# Designing an antibody Fv against a Myxococcus ABM domain protein

The target is an ABM domain-containing protein from Myxococcus, and the sequence shown may be one domain of it.

Target sequence: MAVMVMVKLRSQSEYDAVARELVRRGVTSTALLSHVSAATDEGFLVVDIWPSRQAWEQFVSSKLEPCMKAVPGIARPEVRIFEAYNVGWPGRMAEAEEQPQAH

The site spans a helical surface, an adjoining loop and a strand, mixing charged and hydrophobic side chains. The binder is an antibody Fv of 226 residues.

Starting design: VH: QVQLQQPGAEVVKPGASVRLSCKASGYDITDYVMNWVKQRPGQGLEWIGNIDPENGETNHNEKFKSKATLTADTSSSTAYMQLSSLTSDDSAVYYCARQQWLSNSLAYWGQGTTLTVSS VL: DVQMTQSPASLSVSVGETVTITCRASENIKNKLAWYQQKQGKSPQLLVYAAPEIKAGVPSRFSGSGSGTQYSLKINSLQSEDFGSYYCQHVYKFPYTFGSGTKLEIK

Structure prediction before any mutation:
């Protein structure tokens, strides 16, 4: 069962530091299905779609937590995990030509 | 894959000391805090303390602060707990368990070492 | 120190029944609560973390709930492999104490 994962960081600079650390450690591919991130009035929100809880937990344990711990001064983010009820792409022609999903 | 390897059994005499080992594989032990947990026969779980192998910092349940000394050797990927002045109350199974950074929960456990303190 | 009060201490139940185990903390632990299952002669295994989050591979009949000072583990449609002991643990501040445990016996 696919899951939606919400990660709440303090800032875009924390997000960018973690992303750089992932790249530095050679994390270039994952089972991630979709990755969206945005600034909010309370910080920086990441919304991921993963193919399973196991895929997310394996990524967390083997890659993400070591990267986050390595970022000086990082706060532990709030993380919530939900079973996805529906996962889909908007109309193929519009999305394929305008804004393909990244990450 | 993450594994925590512990010796199955130790038998020691009252008054002695023993050093229990927990060898980690499948990850870098400096990335995670290691916990130690006691379970007497037929009893519940007791948190003894933890150690951050990166810097050697420890936290103890006050009940065990004078009983247990926690150390780690990062070059051998091994955490240690030394138990001193052993009595029959120290006869128990002792687990090591890796603490997840995000949740603080204990997601990976060793198989436990059964310590028997016997004259 | 945060005190954890776990209840009940033991239960004898039939396969197919629904079981609820509770833990009460002496202060708000902000969902920093885990649940473990221990089968006879085995190491504990993590079932639920951060109060409601189910660990991957854990059957969906298990669920965690609660907030603040009161937390519960629920087992729907109990199966014969679910017998054993269950422990909560807070991981809010040191010491990371466990509840006293619940022994679940299957009739």
């Amino acid at each position: 069962m696919a899951v939606m994962v919400m990660v709440k960081l303090r800032s875009q600079s924390e997000y960018d530091a973690v992303a750089r650390e992932l790249v530095r450690r050679g994390v270039t591919s994952t089972a991630l299905l979709s990755h969206v991130s945005a600034a909010t009035d309370e910080g920086f929100l990441v919304v991921d779609i993963w193919p399973s809880r196991q895929a997310w937990e394996q990524f967390v344990s083997s890659k993400l937590e070591p990267c986050m711990k390595a970022v000086p001064g990082i706060a532990r983010p709030e993380v919530r995990i939900f079973e996805a009820y529906n996962v889909g792409w908007p109309g193929r022609m519009a999305e394929a030509e305008e804004q393909p999903q990244a990450h | 894959q993450v594994q925590l390897q512990q010796p199955g059994a130790e038998v020691v005499k009252p008054g002695a000391s023993v050093r229990l080992s927990c060898k980690a594989s499948g990850y870098d032990i400096t990335d995670y805090v290691m916990n130690w947990v006691k379970q007497r026969p037929g009893q519940g779980l007791e948190w003894i303390g933890n150690i951050d192998p990166e810097n050697g910092e420890t936290n103890h349940n006050e009940k065990f602060k004078s009983k247990a000394t926690l150390t780690a050797d990062t070059s051998s990927s091994t955490a240690y707990m030394q138990l001193s002045s052993l009595t029959s109350d120290d006869s128990a199974v002792y687990y090591c368990a890796r603490q997840q950074w995000l949740s603080n929960s204990l997601a990976y456990w060793g198989q436990g070492t059964t310590l028997t303190v016997s004259s | 120190d945060v005190q954890m009060t776990q209840s009940p201490a033991s239960l004898s139940v039939s396969v197919g029944e629904t079981v609820t185990i509770t833990c009460r903390a002496s202060e708000n632990i902000k969902n920093k609560l885990a649940w473990y299952q221990q089968k006879q002669g085995k190491s504990p295994q993590l079932l639920v973390y951060a109060a409601p989050e189910i660990k991957a591979g854990v059957p969906s009949r298990f669920s965690g709930s609660g907030s603040g000072t009161q937390y519960s583990l629920k087992i729907n449609s109990l199966q014969s492999e679910d017998f054993g002991s269950y422990y909560c643990q807070h991981v809010y501040k040191f010491p990371y104490t466990f509840g006293s445990g619940t022994k679940l016996e299957i009739k």

Numbering runs sequentially along each chain. Binder residues are marked heavy or light, and all others belong to the target. No affinity has been measured here, and every structure and outcome is a computed prediction. Each variant is built on and compared with the incumbent, the best design so far.

## The tip of CDR-H3

Q: What happens on changing heavy leucine 102 to tryptophan?

A: The edit is expected to reduce affinity. Heavy Leu102 rests against Glu65 and Pro77, and its backbone hydrogen bonds to Glu65. With tryptophan, the complex cannot be modelled reliably. The large indole may not fit the space, and leucine stays.

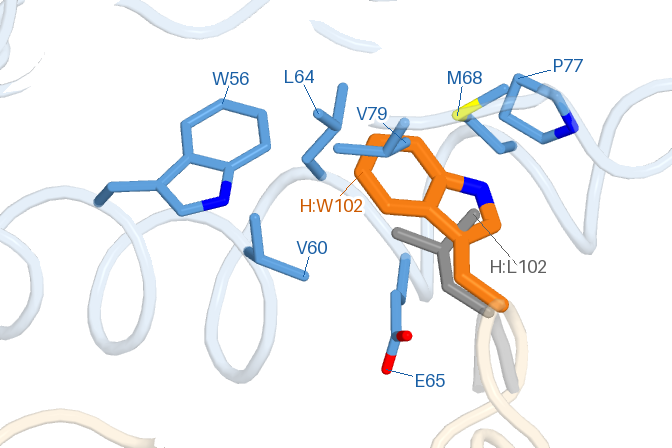
Heavy leucine 102 to tryptophan near Val60, Glu65, Met68 and Pro77, with the old side chain gray, the new one orange and target residues blue. Throughout, dashed lines are the polar contacts of just the one model drawn; some don't hold up in repeat predictions, and the text doesn't count them.

Q: And heavy tryptophan 101 to tyrosine?

A: This is a predicted loss. Heavy Trp101 lies against Glu65, Met68, Lys69, Ile74, Arg76 and Pro77, with backbone hydrogen bonds to Glu65 and Arg76. The variant has no dependable placement. A smaller, more polar ring probably covers this broad patch less well, so tryptophan is retained.

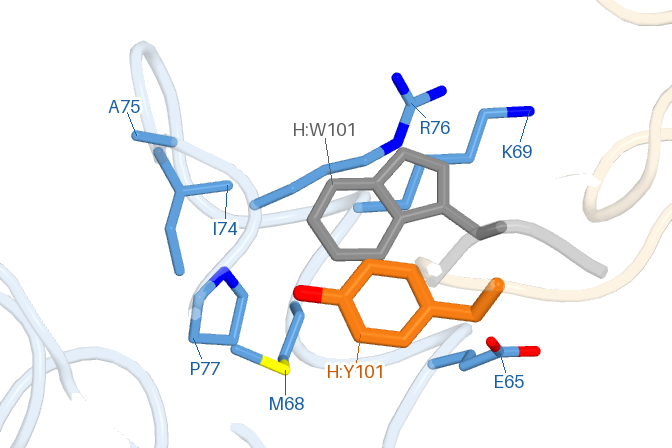
Heavy tryptophan 101 to tyrosine, overlaid on the incumbent's pose beside Glu65, Met68, Lys69, Ile74, Arg76 and Pro77.

## Polar contacts around the rim

Q: How does heavy threonine 30 to tryptophan fare with light glutamate 53 to tyrosine?

A: The pair is predicted to impair binding and is dropped. In the incumbent, heavy Thr30 hydrogen bonds through its backbone to Lys69, and light Glu53 forms a salt bridge with Arg80. The variant's position on the target is uncertain. Added bulk or the lost charge could be responsible.

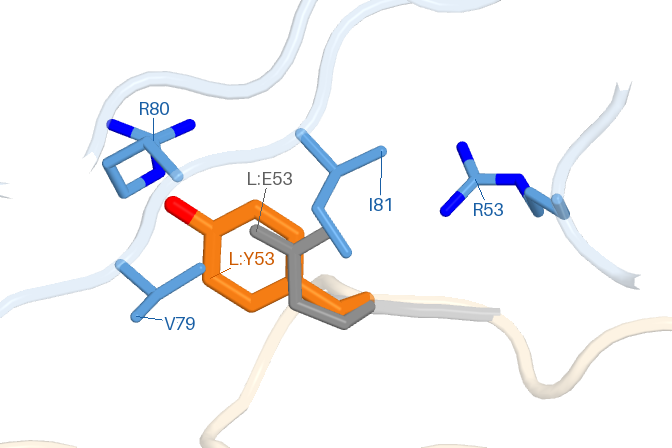
Light glutamate 53 to tyrosine, overlaid on the incumbent's pose near Arg53, Val79, Arg80 and Ile81.

Q: What about heavy aspartate 52 to serine with heavy tyrosine 108 to phenylalanine?

A: Affinity is expected to fall, and neither edit is kept. Heavy Asp52 pairs with Lys69, and heavy Tyr108 hydrogen bonds to Ser61. The edits remove a charge and a hydroxyl, and no trustworthy pose emerges. Either removal might account for the result.

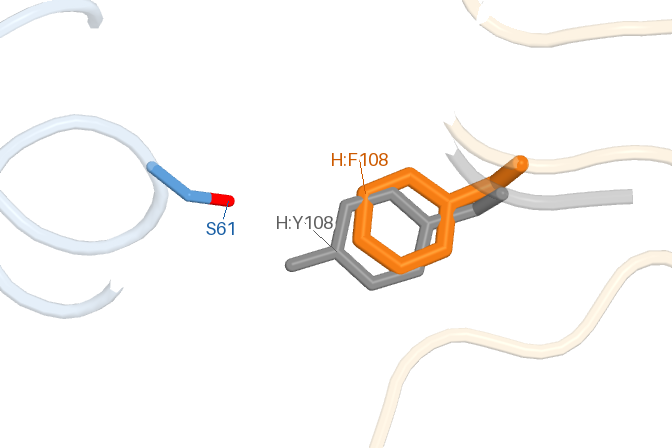
Heavy tyrosine 108 to phenylalanine beside Ser61.

Q: What follows from heavy threonine 30 to isoleucine with heavy tyrosine 108 to tryptophan?

A: A predicted loss leaves the incumbent in place. Both edits enlarge residues that made hydrogen bonds, to Lys69 and Ser61 respectively, and the new complex is too uncertain to interpret. Isoleucine could in principle keep the backbone bond of heavy Thr30, whereas tryptophan lacks the hydroxyl of heavy Tyr108.

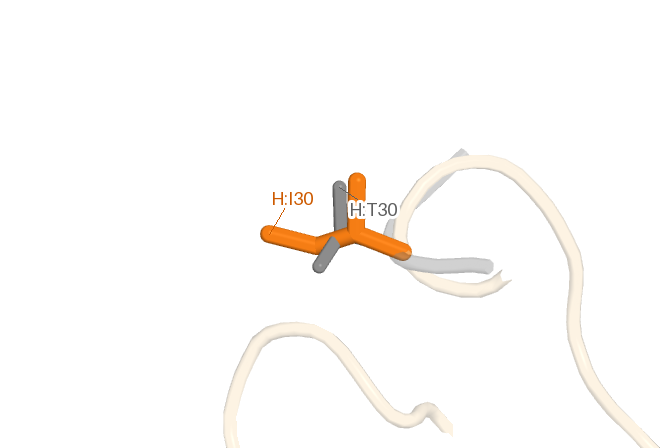
Heavy threonine 30 to isoleucine, with no target residue close enough to draw.

## CDR-H1 and the flanks of CDR-H3

Q: What is the effect of heavy tyrosine 32 to histidine with heavy asparagine 104 to leucine?

A: Together they are expected to enhance affinity greatly, and the variant becomes the incumbent. Heavy Tyr32 hydrogen bonded to Glu65 and the Ser61 backbone while lying against Glu65 and Pro66. Histidine keeps only the packing on Glu65.

Heavy Asn104 only grazed Arg76, but leucine settles against it, plausibly using the hydrocarbon part of arginine's side chain. Heavy Asp31 also gains a salt bridge with Arg25. Neither edit can be credited alone.

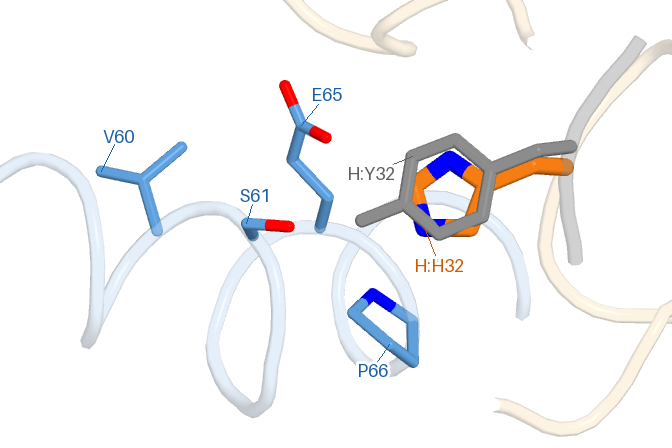
Heavy tyrosine 32 to histidine near Val60, Ser61, Glu65 and Pro66.

Q: How does heavy leucine 102 to valine do alongside heavy leucine 104 to threonine?

A: The predicted loss is large, and both leucines stay. In the incumbent, heavy Leu102 nestles among Val60, Glu65, Met68, Pro77 and Val79, while heavy Leu104 covers Arg76. The variant finds no reliable binding position. Shorter side chains that branch near the backbone may fail to reach these surfaces.

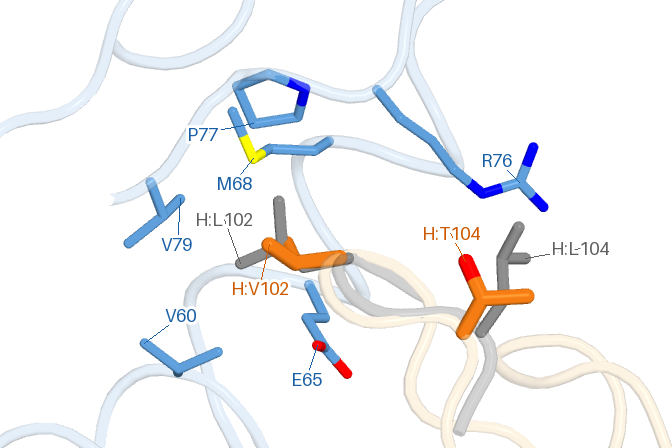
Heavy leucine 102 to valine and leucine 104 to threonine near Val60, Glu65, Met68, Arg76, Pro77 and Val79.

Q: What results from combining heavy arginine 98 to lysine, heavy leucine 104 to tyrosine and light isoleucine 54 to valine?

A: The combination is predicted to impair binding severely and is set aside. Heavy Arg98 hydrogen bonded to Ser61, heavy Leu104 lay against Arg76, and the light Ile54 backbone bonded to Arg53. With no credible model of the new complex, the cause is unresolved. Even conservative edits alter reach and shape.

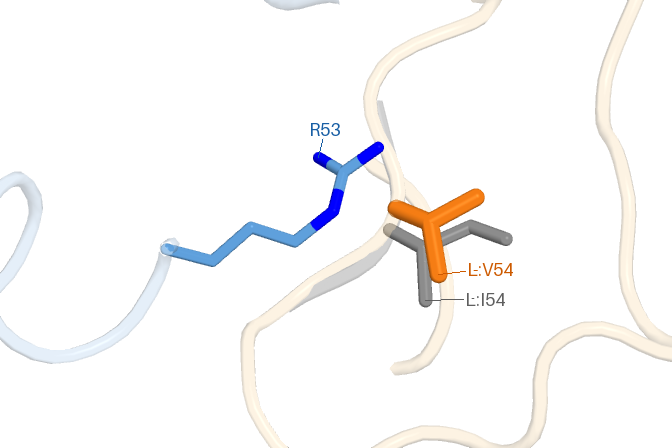
Light isoleucine 54 to valine beside Arg53.

Q: What does heavy serine 103 to tyrosine do?

A: It is expected to enhance affinity and is carried forward. Serine brushed Glu65, and tyrosine instead brushes Val79. Meanwhile, heavy Leu102 loses its packing on Val60, and light Glu53 loses its salt bridge with Arg80. These contacts do not explain the predicted gain.

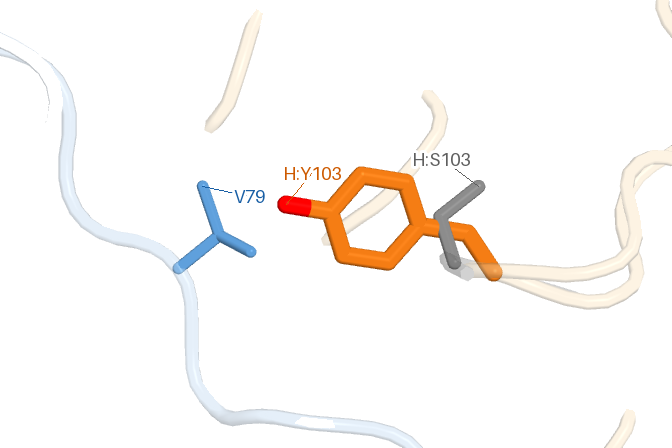
Heavy serine 103 to tyrosine beside Val79.

## Charges near Lys69 and Arg25

Q: What happens with heavy glutamate 54 to arginine?

A: Affinity is expected to drop sharply, so glutamate remains. Heavy Glu54 forms a salt bridge with Lys69, whereas arginine puts a positive charge close to both Lys69 and Arg25. Exchanging attraction for repulsion is the likely cause.

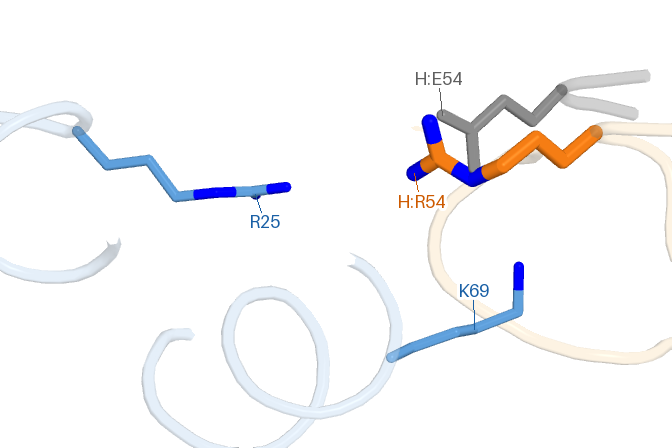
Heavy glutamate 54 to arginine near Arg25 and Lys69.

Q: And heavy aspartate 31 to glutamate with heavy tyrosine 108 to arginine?

A: This gives a large predicted loss and is discarded. Heavy Glu31 preserves aspartate's salt bridge with Arg25 and its packing on Pro66. Heavy Tyr108 touched Ser61 only lightly, and arginine makes no lasting target contact. Such small changes leave the size of the loss unexplained.

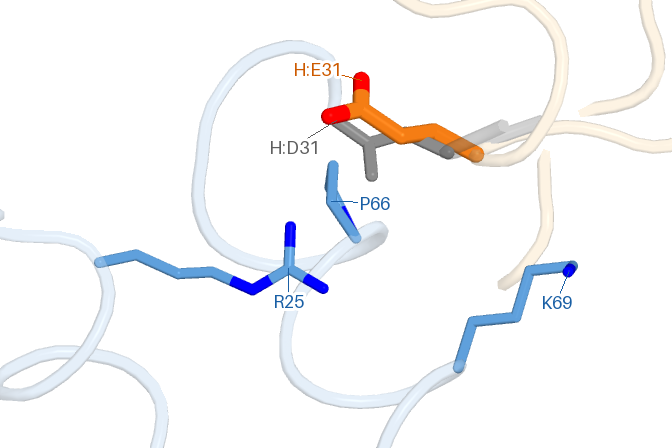
Heavy aspartate 31 to glutamate near Arg25, Pro66 and Lys69.

## CDR-L2 and the heavy-chain loops

Q: How do light proline 52 to valine, light glutamate 53 to glutamine and light isoleucine 54 to valine fare together?

A: Predicted affinity is essentially unchanged, and the incumbent stands. Light position 52 stays off the target. Light Glu53, now paired with Arg53, gives way to a glutamine that hydrogen bonds to Arg53 and the Ile81 backbone and leans on Ile81. Light Val54 makes a backbone bond to Arg53, where isoleucine only skimmed Arg53 and Glu57. The new contacts may simply offset the lost salt bridge.

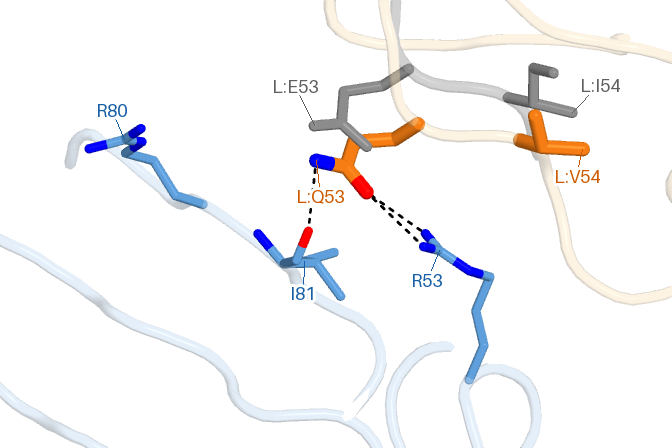
Light glutamate 53 to glutamine and isoleucine 54 to valine near Arg53, Arg80 and Ile81.

Q: What about heavy glutamate 54 to aspartate, light glutamate 53 to glutamine and light tyrosine 96 to phenylalanine?

A: Binding is predicted to stay about level, and the edits are not adopted. The shorter heavy Asp54 keeps its charge but trades the Lys69 salt bridge for a faint contact. Light Gln53 replaces the Arg53 salt bridge with a hydrogen bond and rests on Ile81. Light position 96 has no persistent target contact in either form.

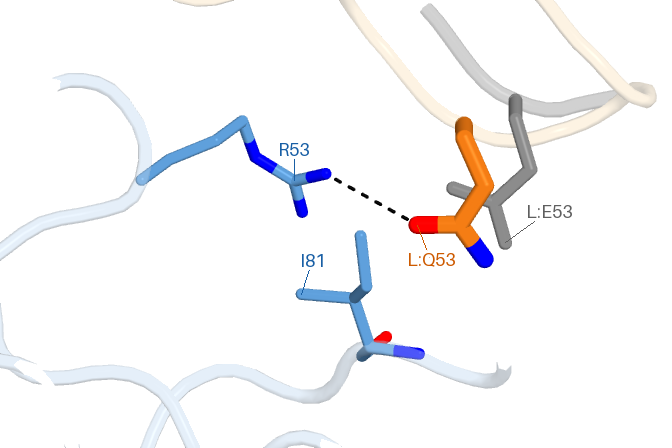
Light glutamate 53 to glutamine beside Arg53 and Ile81.

Q: What comes of heavy histidine 32 to glycine?

A: The edit is predicted to impair binding greatly, so histidine stays. In this incumbent, heavy His32 lies against Glu65 and hydrogen bonds to the Ser61 backbone. Glycine merely grazes Lys69. Heavy Asp31 loses its salt bridge with Arg25, although light Glu53 gains a bond to the Ile81 backbone. Removing the ring probably leaves a gap and loosens the loop.

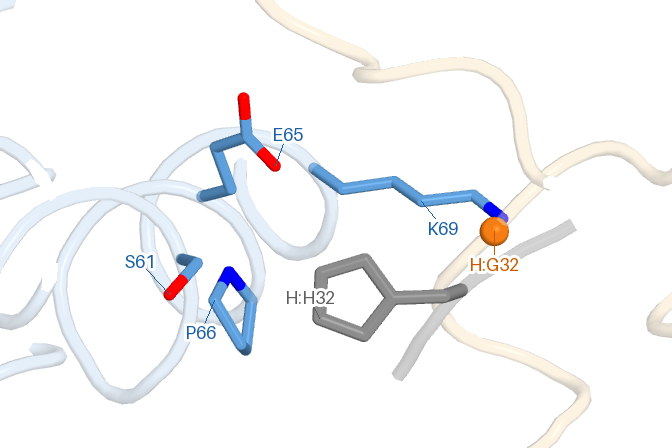
Heavy histidine 32 to glycine near Ser61, Glu65, Pro66 and Lys69.

Q: What is the effect of heavy valine 33 to aspartate, light glutamate 53 to glutamine and light isoleucine 54 to valine?

A: The result is a predicted gain, and all three edits enter the incumbent. Light Gln53 again swaps a salt bridge for hydrogen bonds to Arg53 and the Ile81 backbone, with packing on Ile81. The light Val54 backbone bonds to Arg53. Heavy Leu102 regains Val60 and heavy Tyr103 hydrogen bonds to Trp56, while heavy Asp31 loses its bridge to Arg25 and heavy His32 its bond to Ser61.

Like valine before it, heavy Asp33 scarcely touches Lys69, though its charge may attract the lysine. The light edits appeared earlier in a neutral variant, which hints at a role for aspartate without isolating it.

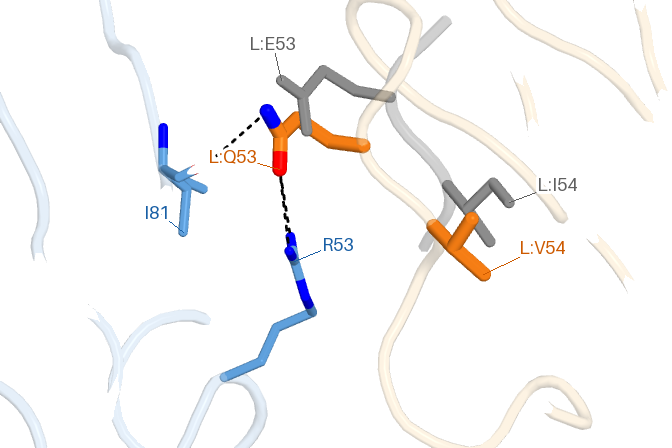
Light glutamate 53 to glutamine and isoleucine 54 to valine beside Arg53 and Ile81.

Q: How does heavy aspartate 28 to threonine fare with light proline 52 to valine?

A: No appreciable change in affinity is expected, and the incumbent is kept. Neither position holds a contact with the target before or after. Heavy Asp31 recovers its salt bridge with Arg25, without a net predicted benefit.

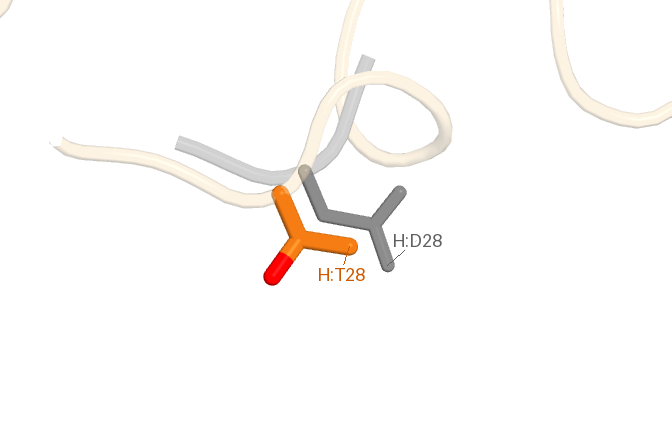
Heavy aspartate 28 to threonine, with no target residue near enough to show.

## The whole interface

The best design carries heavy His32, Asp33, Tyr103 and Leu104, plus light Gln53 and Val54. It is predicted to bind far better than the start, with a confidently modelled interface.

Final design: VH: QVQLQQPGAEVVKPGASVRLSCKASGYDITDHDMNWVKQRPGQGLEWIGNIDPENGETNHNEKFKSKATLTADTSSSTAYMQLSSLTSDDSAVYYCARQQWLYLSLAYWGQGTTLTVSS VL: DVQMTQSPASLSVSVGETVTITCRASENIKNKLAWYQQKQGKSPQLLVYAAPQVKAGVPSRFSGSGSGTQYSLKINSLQSEDFGSYYCQHVYKFPYTFGSGTKLEIK

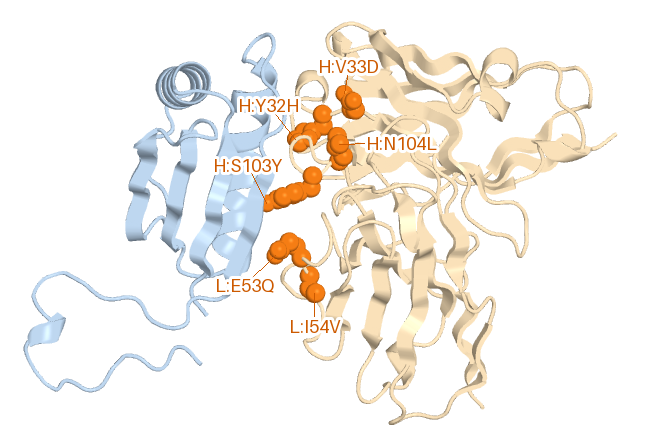
The final complex, with the target pale blue, the binder pale orange and side chains that differ from the start as orange spheres.

The predictions favor a hydrophobic CDR-H3 core: tryptophan at heavy 101 across the patch from Glu65 to Pro77, and leucine at heavy 102 against Val60, Pro77 and Val79. Beside them, they favor tyrosine at heavy 103 near Trp56 and Val79, and leucine at heavy 104 on Arg76.

Around Lys69 they favor acidic residues, with heavy Asp52 and Glu54 forming salt bridges and Asp33 possibly helping. The preferred design also keeps a histidine ring at heavy 32 against Glu65, and heavy Arg98 bonded to Ser61. On the light chain, Tyr49, Gln53 and the backbones of Val54 and Ala56 supply hydrogen bonds across Arg53, Glu57 and Ile81, though glutamine has no demonstrated advantage alone.

The clearest things to avoid, by these predictions, are positive charge at heavy 54, glycine at heavy 32, tyrosine at heavy 101 and tryptophan at heavy 102. Replacing heavy Thr30, Asp52, Arg98, Leu104 or Tyr108 also accompanies predicted losses, but only in combined edits, so those warnings are less certain.